Interviewer: The target is a Pseudomonas class II aldolase/adducin N-terminal domain-containing protein: MHEELLQAAARLTTKGFFQQSGDSLSLLQPGSGLMLLLQQGGEVQQVALERPTDNLSRLHAEVYRLRGDVGAVATLSSRWSLQLGELGEAMPAVFDEQARHIGRSWAPATAQQLPALLAAGGNAGLVDGHLLALGVTRNRMLFNAELFEKCAMAYVLARLGGGRVRQVPWWVRLIAGRRLLKDQANAAASHAFGQPAAELGAY

The starting binder is a nanobody, numbered sequentially rather than by an antibody scheme: QVQLQESGGGLVQPGGSLRLSCAASGSPFPLTLLGWYRQAPGKQREPVAISAIGGSAMYAEPVKGRFTISRDNAQNKVYLQMNSLKPEDTAVYYCWLQRIGSSDKSWGQGTQVTVSS

How does it sit?

Designer: Mostly along a target helix running from Leu181 to Phe193, which all three CDR loops and framework Pro47 touch. CDR3 also reaches target Arg65. All structures and outcomes here are model predictions, untested by experiment.

Interviewer: I need a binder at least as good as the start. Does L33K/Y59K/S102G clear that bar?

Designer: Binder Leu33 rests on target Ala188, while Tyr59 and Ser102 graze target Phe193 and Leu66. The prediction falls far short, with no reliable placement. Burying lysine's charge against alanine may be costly.

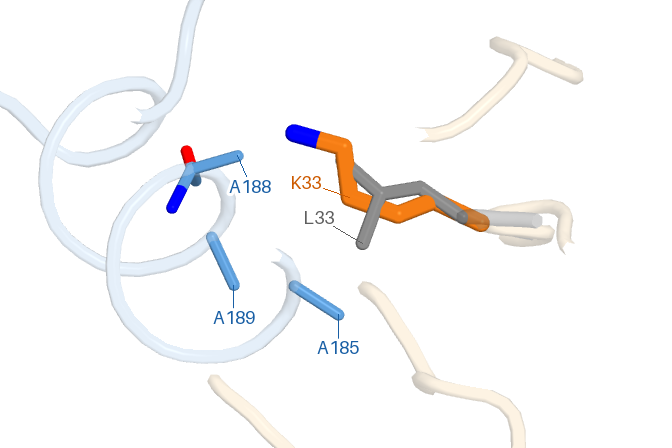
L33K overlaid on the earlier pose by target Ala185, Ala188 and Ala189, with the old side chain gray, the new orange and the target blue. In every panel, a dashed line is a polar contact in that particular model; the discussion ignores those that don't recur across predictions.

Interviewer: Would L31N/A52P/I100V bind better or worse?

Designer: Leu31 meets target Leu181, Ala52 target Ala185, and Ile100 target Ala185 and Ala188. Predicted binding is worse, and the pose uncertain. Lost hydrophobic surface or proline's backbone constraint could be responsible.

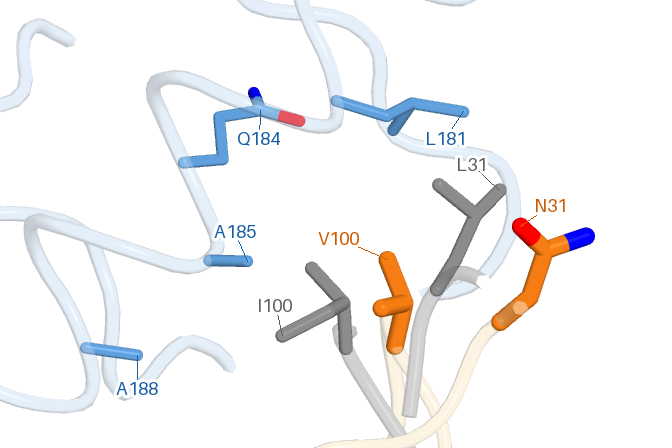
I100V and L31N overlaid on the earlier pose near target Leu181 and Ala185.

Interviewer: What is the expected outcome of M58F?

Designer: Met58 lies against target Ala189, Ser190 and Phe193. Expect greatly improved binding, making this the current lead. Phe58 covers target Asn186, Ala189 and Phe193, where a rigid aromatic ring plausibly fits well. Binder Ile53 takes over from Leu31 against target Leu181, and Ile100 gains target Gln184.

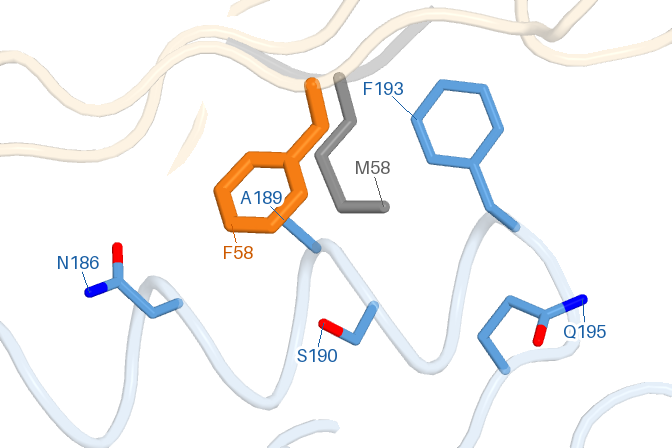
M58F beside target Asn186, Ala189, Ser190 and Phe193.

Interviewer: How would T32L/L33W change engagement?

Designer: Both original residues touch target Ala185, and Leu33 also meets target Ala188. Modelled engagement weakens sharply, leaving no dependable pose. There is probably too little room against the helix for both larger side chains.

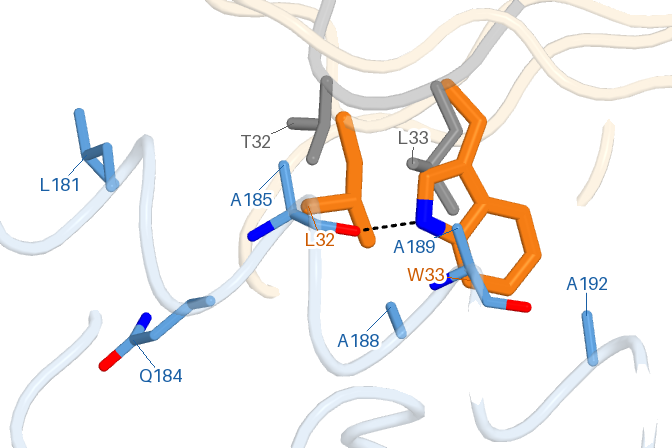
L33W and T32L near target Ala185 and Ala188.

Interviewer: Tell me plainly whether S56L/G101N helps or harms.

Designer: Ser56 hydrogen-bonds to target Asn186; Gly101 skims target Leu66, Arg67, Leu118 and Ala119. It harms predicted binding badly. Asn101 bonds to target Ala119's backbone, but Leu56 merely leans on target Asn186, which Phe58 no longer touches. Losing serine's hydrogen bond may outweigh the gain.

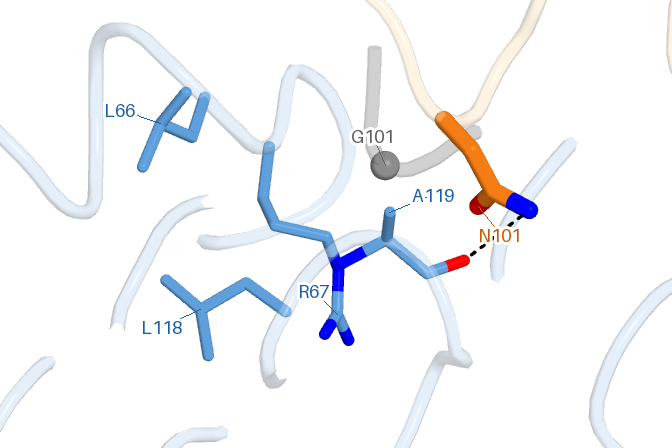
G101N among target Leu66, Arg67, Leu118 and Ala119.

Interviewer: Predict how I53T/G101H/S103T affects complex formation.

Designer: Ile53 contacts target Leu181, Gly101 still only skims its patch, and Ser103 now just brushes target Arg65 and Leu66. Complex formation is predicted to be favoured, so all three join Phe58 in the current lead.

His101 nestles against target Arg67, Ala119 and Gly121 and hydrogen-bonds to Gln184. Thr103 touches target Arg65 and Arg67, bonding to the former's backbone. Ser102's backbone bond moves from target Leu66 to Gly68. Thr53 makes little contact, so the gain probably comes from CDR3 bridging the target's loops and helix.

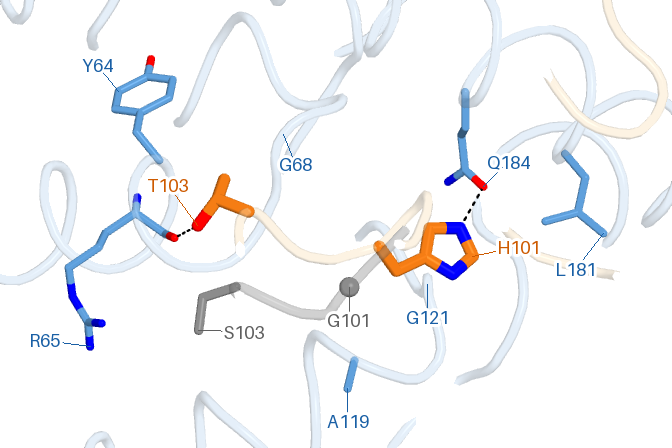
G101H and S103T near target Arg65, Ala119, Gly121 and Gln184.

Interviewer: Does L33K/H101K/S102K at least match the current lead?

Designer: Leu33 covers target Ala185 and Ala188, His101 makes that bridge, and Ser102 bonds to target Gly68. No, it is predicted to fall far short, without a credible pose. Lysines may suit neither the nonpolar helix face nor the surroundings of target Arg67.

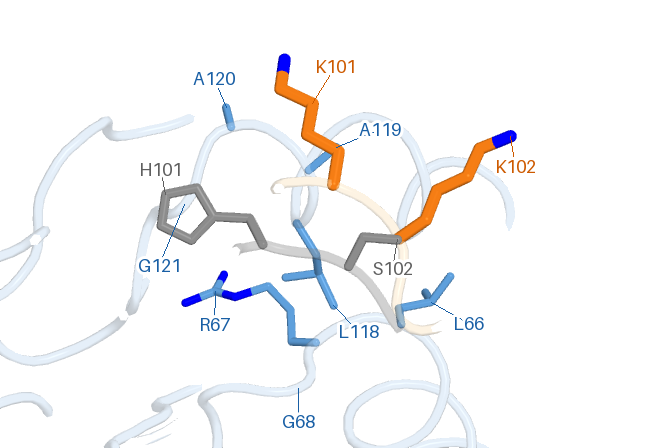
H101K and S102K overlaid on the earlier pose near target Arg67, Gly68 and Ala119.

Interviewer: Would F29V bind better or worse?

Designer: Binder Phe29 has no lasting target contact. Neither: predicted binding is about the same, and the current lead stays. Valine makes no steady contact either, which likely explains it.

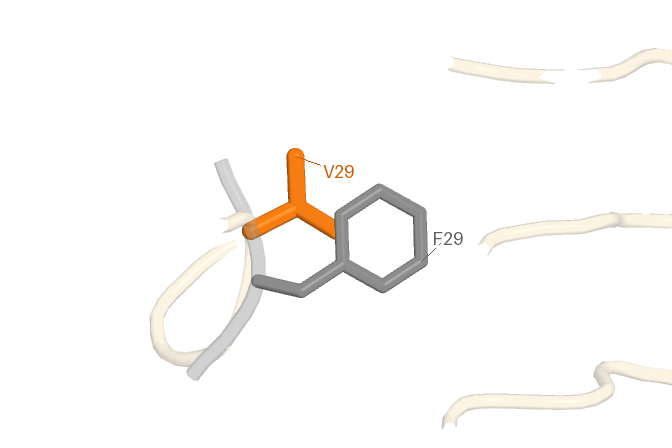
F29V, with no target residue close enough to draw.

Interviewer: What should I expect from L33F/H101K/S102P?

Designer: The originals hold the target's helix alanines, Gln184 with its neighbouring loops, and Gly68, respectively. Expect greatly diminished binding. No trustworthy pose emerges; lysine may lose histidine's fit, proline may distort CDR3, or phenylalanine may crowd the helix.

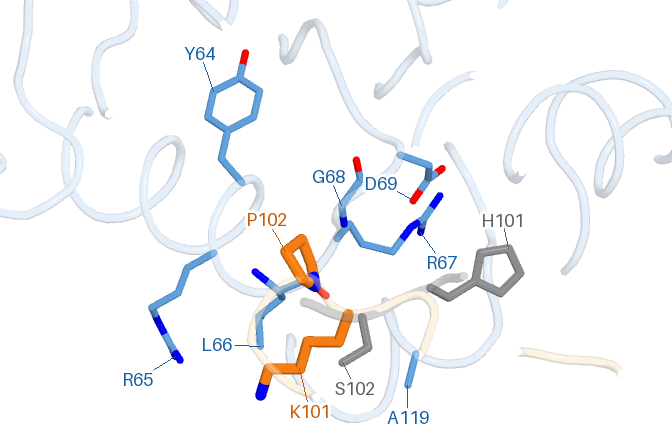
H101K and S102P overlaid on the earlier pose near target Arg67, Gly68 and Ala119.

Interviewer: How would L31N alone change engagement?

Designer: Leu31 rests against target Leu181. Computed engagement is essentially unchanged, and the current lead keeps leucine. Asn31 preserves the contact, suggesting that A52P or I100V mattered more in the earlier triple replacement, though the background differed.

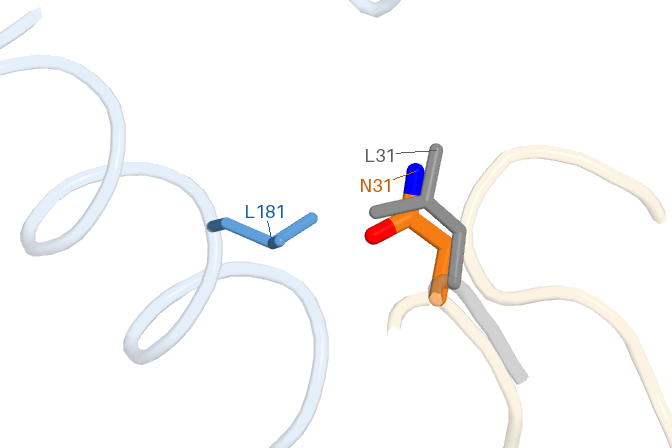
L31N beside target Leu181.

Interviewer: Does L33G/I50V/Q98K help or harm?

Designer: Leu33 covers target Ala185 and Ala188, Ile50 meets target Phe193, and Gln98 grazes target Gly68. It severely harms predicted binding, and the placement is unresolved. Shrinking two hydrophobic side chains probably leaves gaps against the helix.

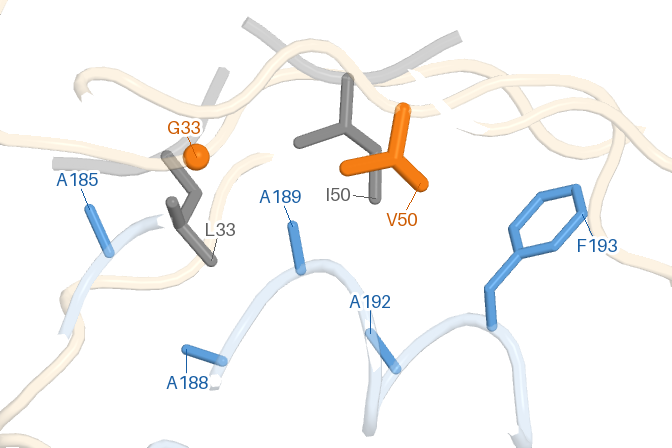
I50V and L33G near target Ala185, Ala188 and Phe193.

Interviewer: What would I50D/I100Y do to complex formation?

Designer: Ile50 touches target Phe193, and Ile100 target Gln184 and Ala185. Formation is predicted to be strongly disfavoured, with no convincing pose. Aspartate is a poor partner for a nonpolar ring, and tyrosine may be too bulky.

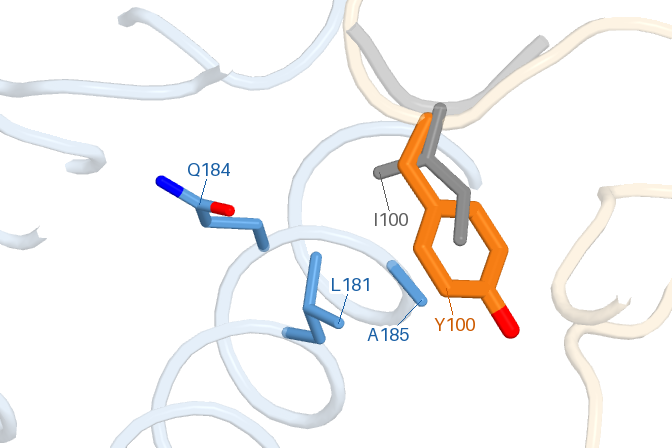
I100Y beside target Leu181, Gln184 and Ala185.

Interviewer: Does Q98R/K105D clear the current lead's bar?

Designer: Gln98 only grazes target Gly68, and binder Lys105 has no stable target contact. Yes, it is predicted to surpass it, and both replacements carry forward. Arg98 still just grazes the same glycine and Asp105 stays clear, so contacts don't explain the gain.

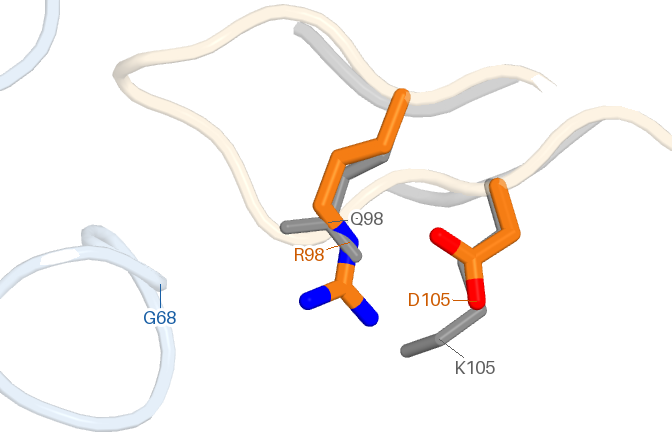
Q98R and K105D with target Gly68.

Interviewer: Is L33F/S56N/F58M better or worse?

Designer: Leu33 sits on the target's alanines, Ser56 bonds to target Asn186, and Phe58 spans target Asn186, Ala189 and Phe193. Far worse, by prediction. Phe33 keeps both alanine contacts and Met58 resumes its starting ones, but Asn56 scarcely reaches target Asn186, and Ser102 loses its bond to target Gly68. Those missing hydrogen bonds may account for the drop.

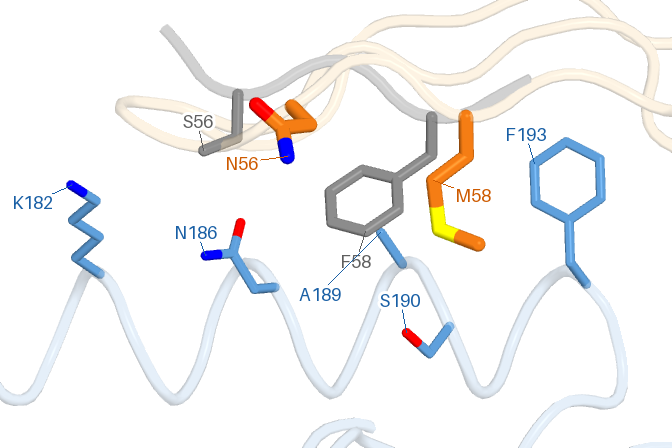
F58M and S56N near target Asn186, Ala189 and Phe193.

Interviewer: What is the expected outcome of F58W/Y59H/I100T?

Designer: Phe58 holds that same patch, Tyr59 brushes target Phe193, and Ile100 meets target Ala185. Expect much weaker binding, with no settled pose. Tryptophan may be oversized, or threonine too small and polar.

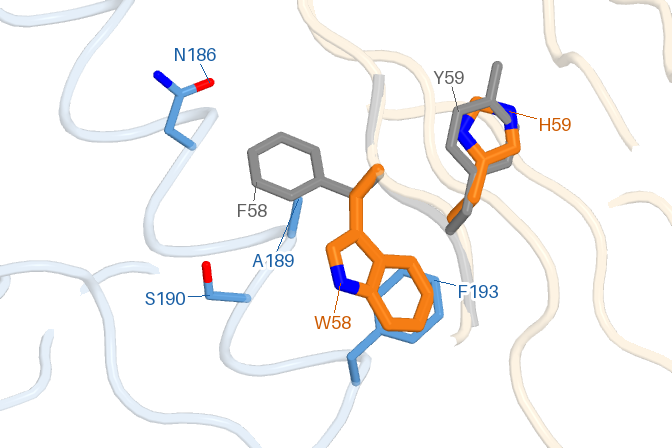
F58W and Y59H overlaid on the earlier pose near target Ala189 and Phe193.

Interviewer: How would L31Y/F58M/S102R change engagement?

Designer: Leu31 touches target Leu181, Phe58 the patch around target Ala189, and Ser102 the backbone of target Gly68. Predicted engagement is about unchanged, so the current lead stands. Tyr31 keeps its partner, Met58 trades target Asn186 for Ser190, and Arg102 makes only glancing contacts. Methionine and the lost backbone bond seem tolerable here, though the replacements could offset one another.

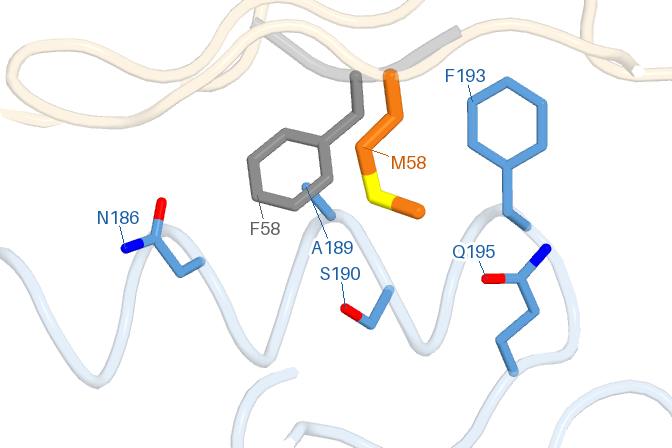
F58M beside target Asn186, Ala189, Ser190 and Phe193.

Interviewer: Which design is best overall?

Designer: I53T/F58-containing Q98R/K105D, which in full is I53T/M58F/Q98R/G101H/S103T/K105D. It has a confidently modelled interface and is predicted to bind far better than the start: QVQLQESGGGLVQPGGSLRLSCAASGSPFPLTLLGWYRQAPGKQREPVAISATGGSAFYAEPVKGRFTISRDNAQNKVYLQMNSLKPEDTAVYYCWLRRIHSTDDSWGQGTQVTVSS

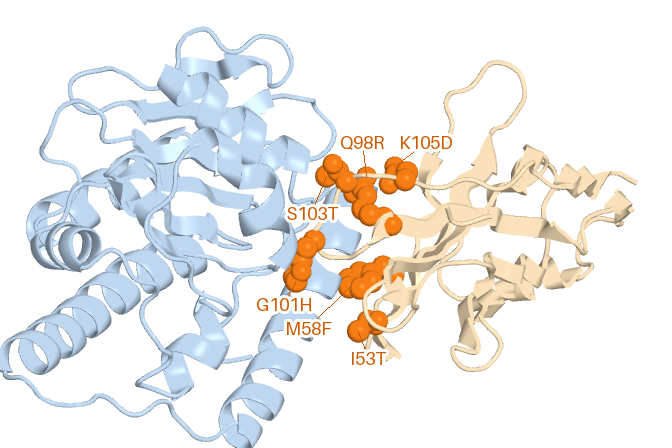
The final complex, with the target pale blue, the binder pale orange and changed side chains as orange spheres.

Interviewer: What does this target want from a binder?

Designer: The predictions favour a fitted hydrophobic surface over target Ala185, Ala188, Ala189, Ala192 and Phe193, supplied by binder Leu33, Pro47, Ile50, Ala52, Phe58, Trp96 and Ile100. Only phenylalanine at 58 shows a gain in isolation.

Around that core they favour polar partners: Ser56 for target Asn186, His101 for target Gln184, and Thr103 for target Arg65's backbone. Binder Arg98 and Asp105 help as a pair, while positions 29 and 31 tolerate change.

They disfavour designs that replace binder Leu33, Ile50, Ser56 or Ile100, or put lysine at 101, although those replacements always come with others. Above all, they argue against charge, gaps or excess bulk facing the target's alanine-rich helix.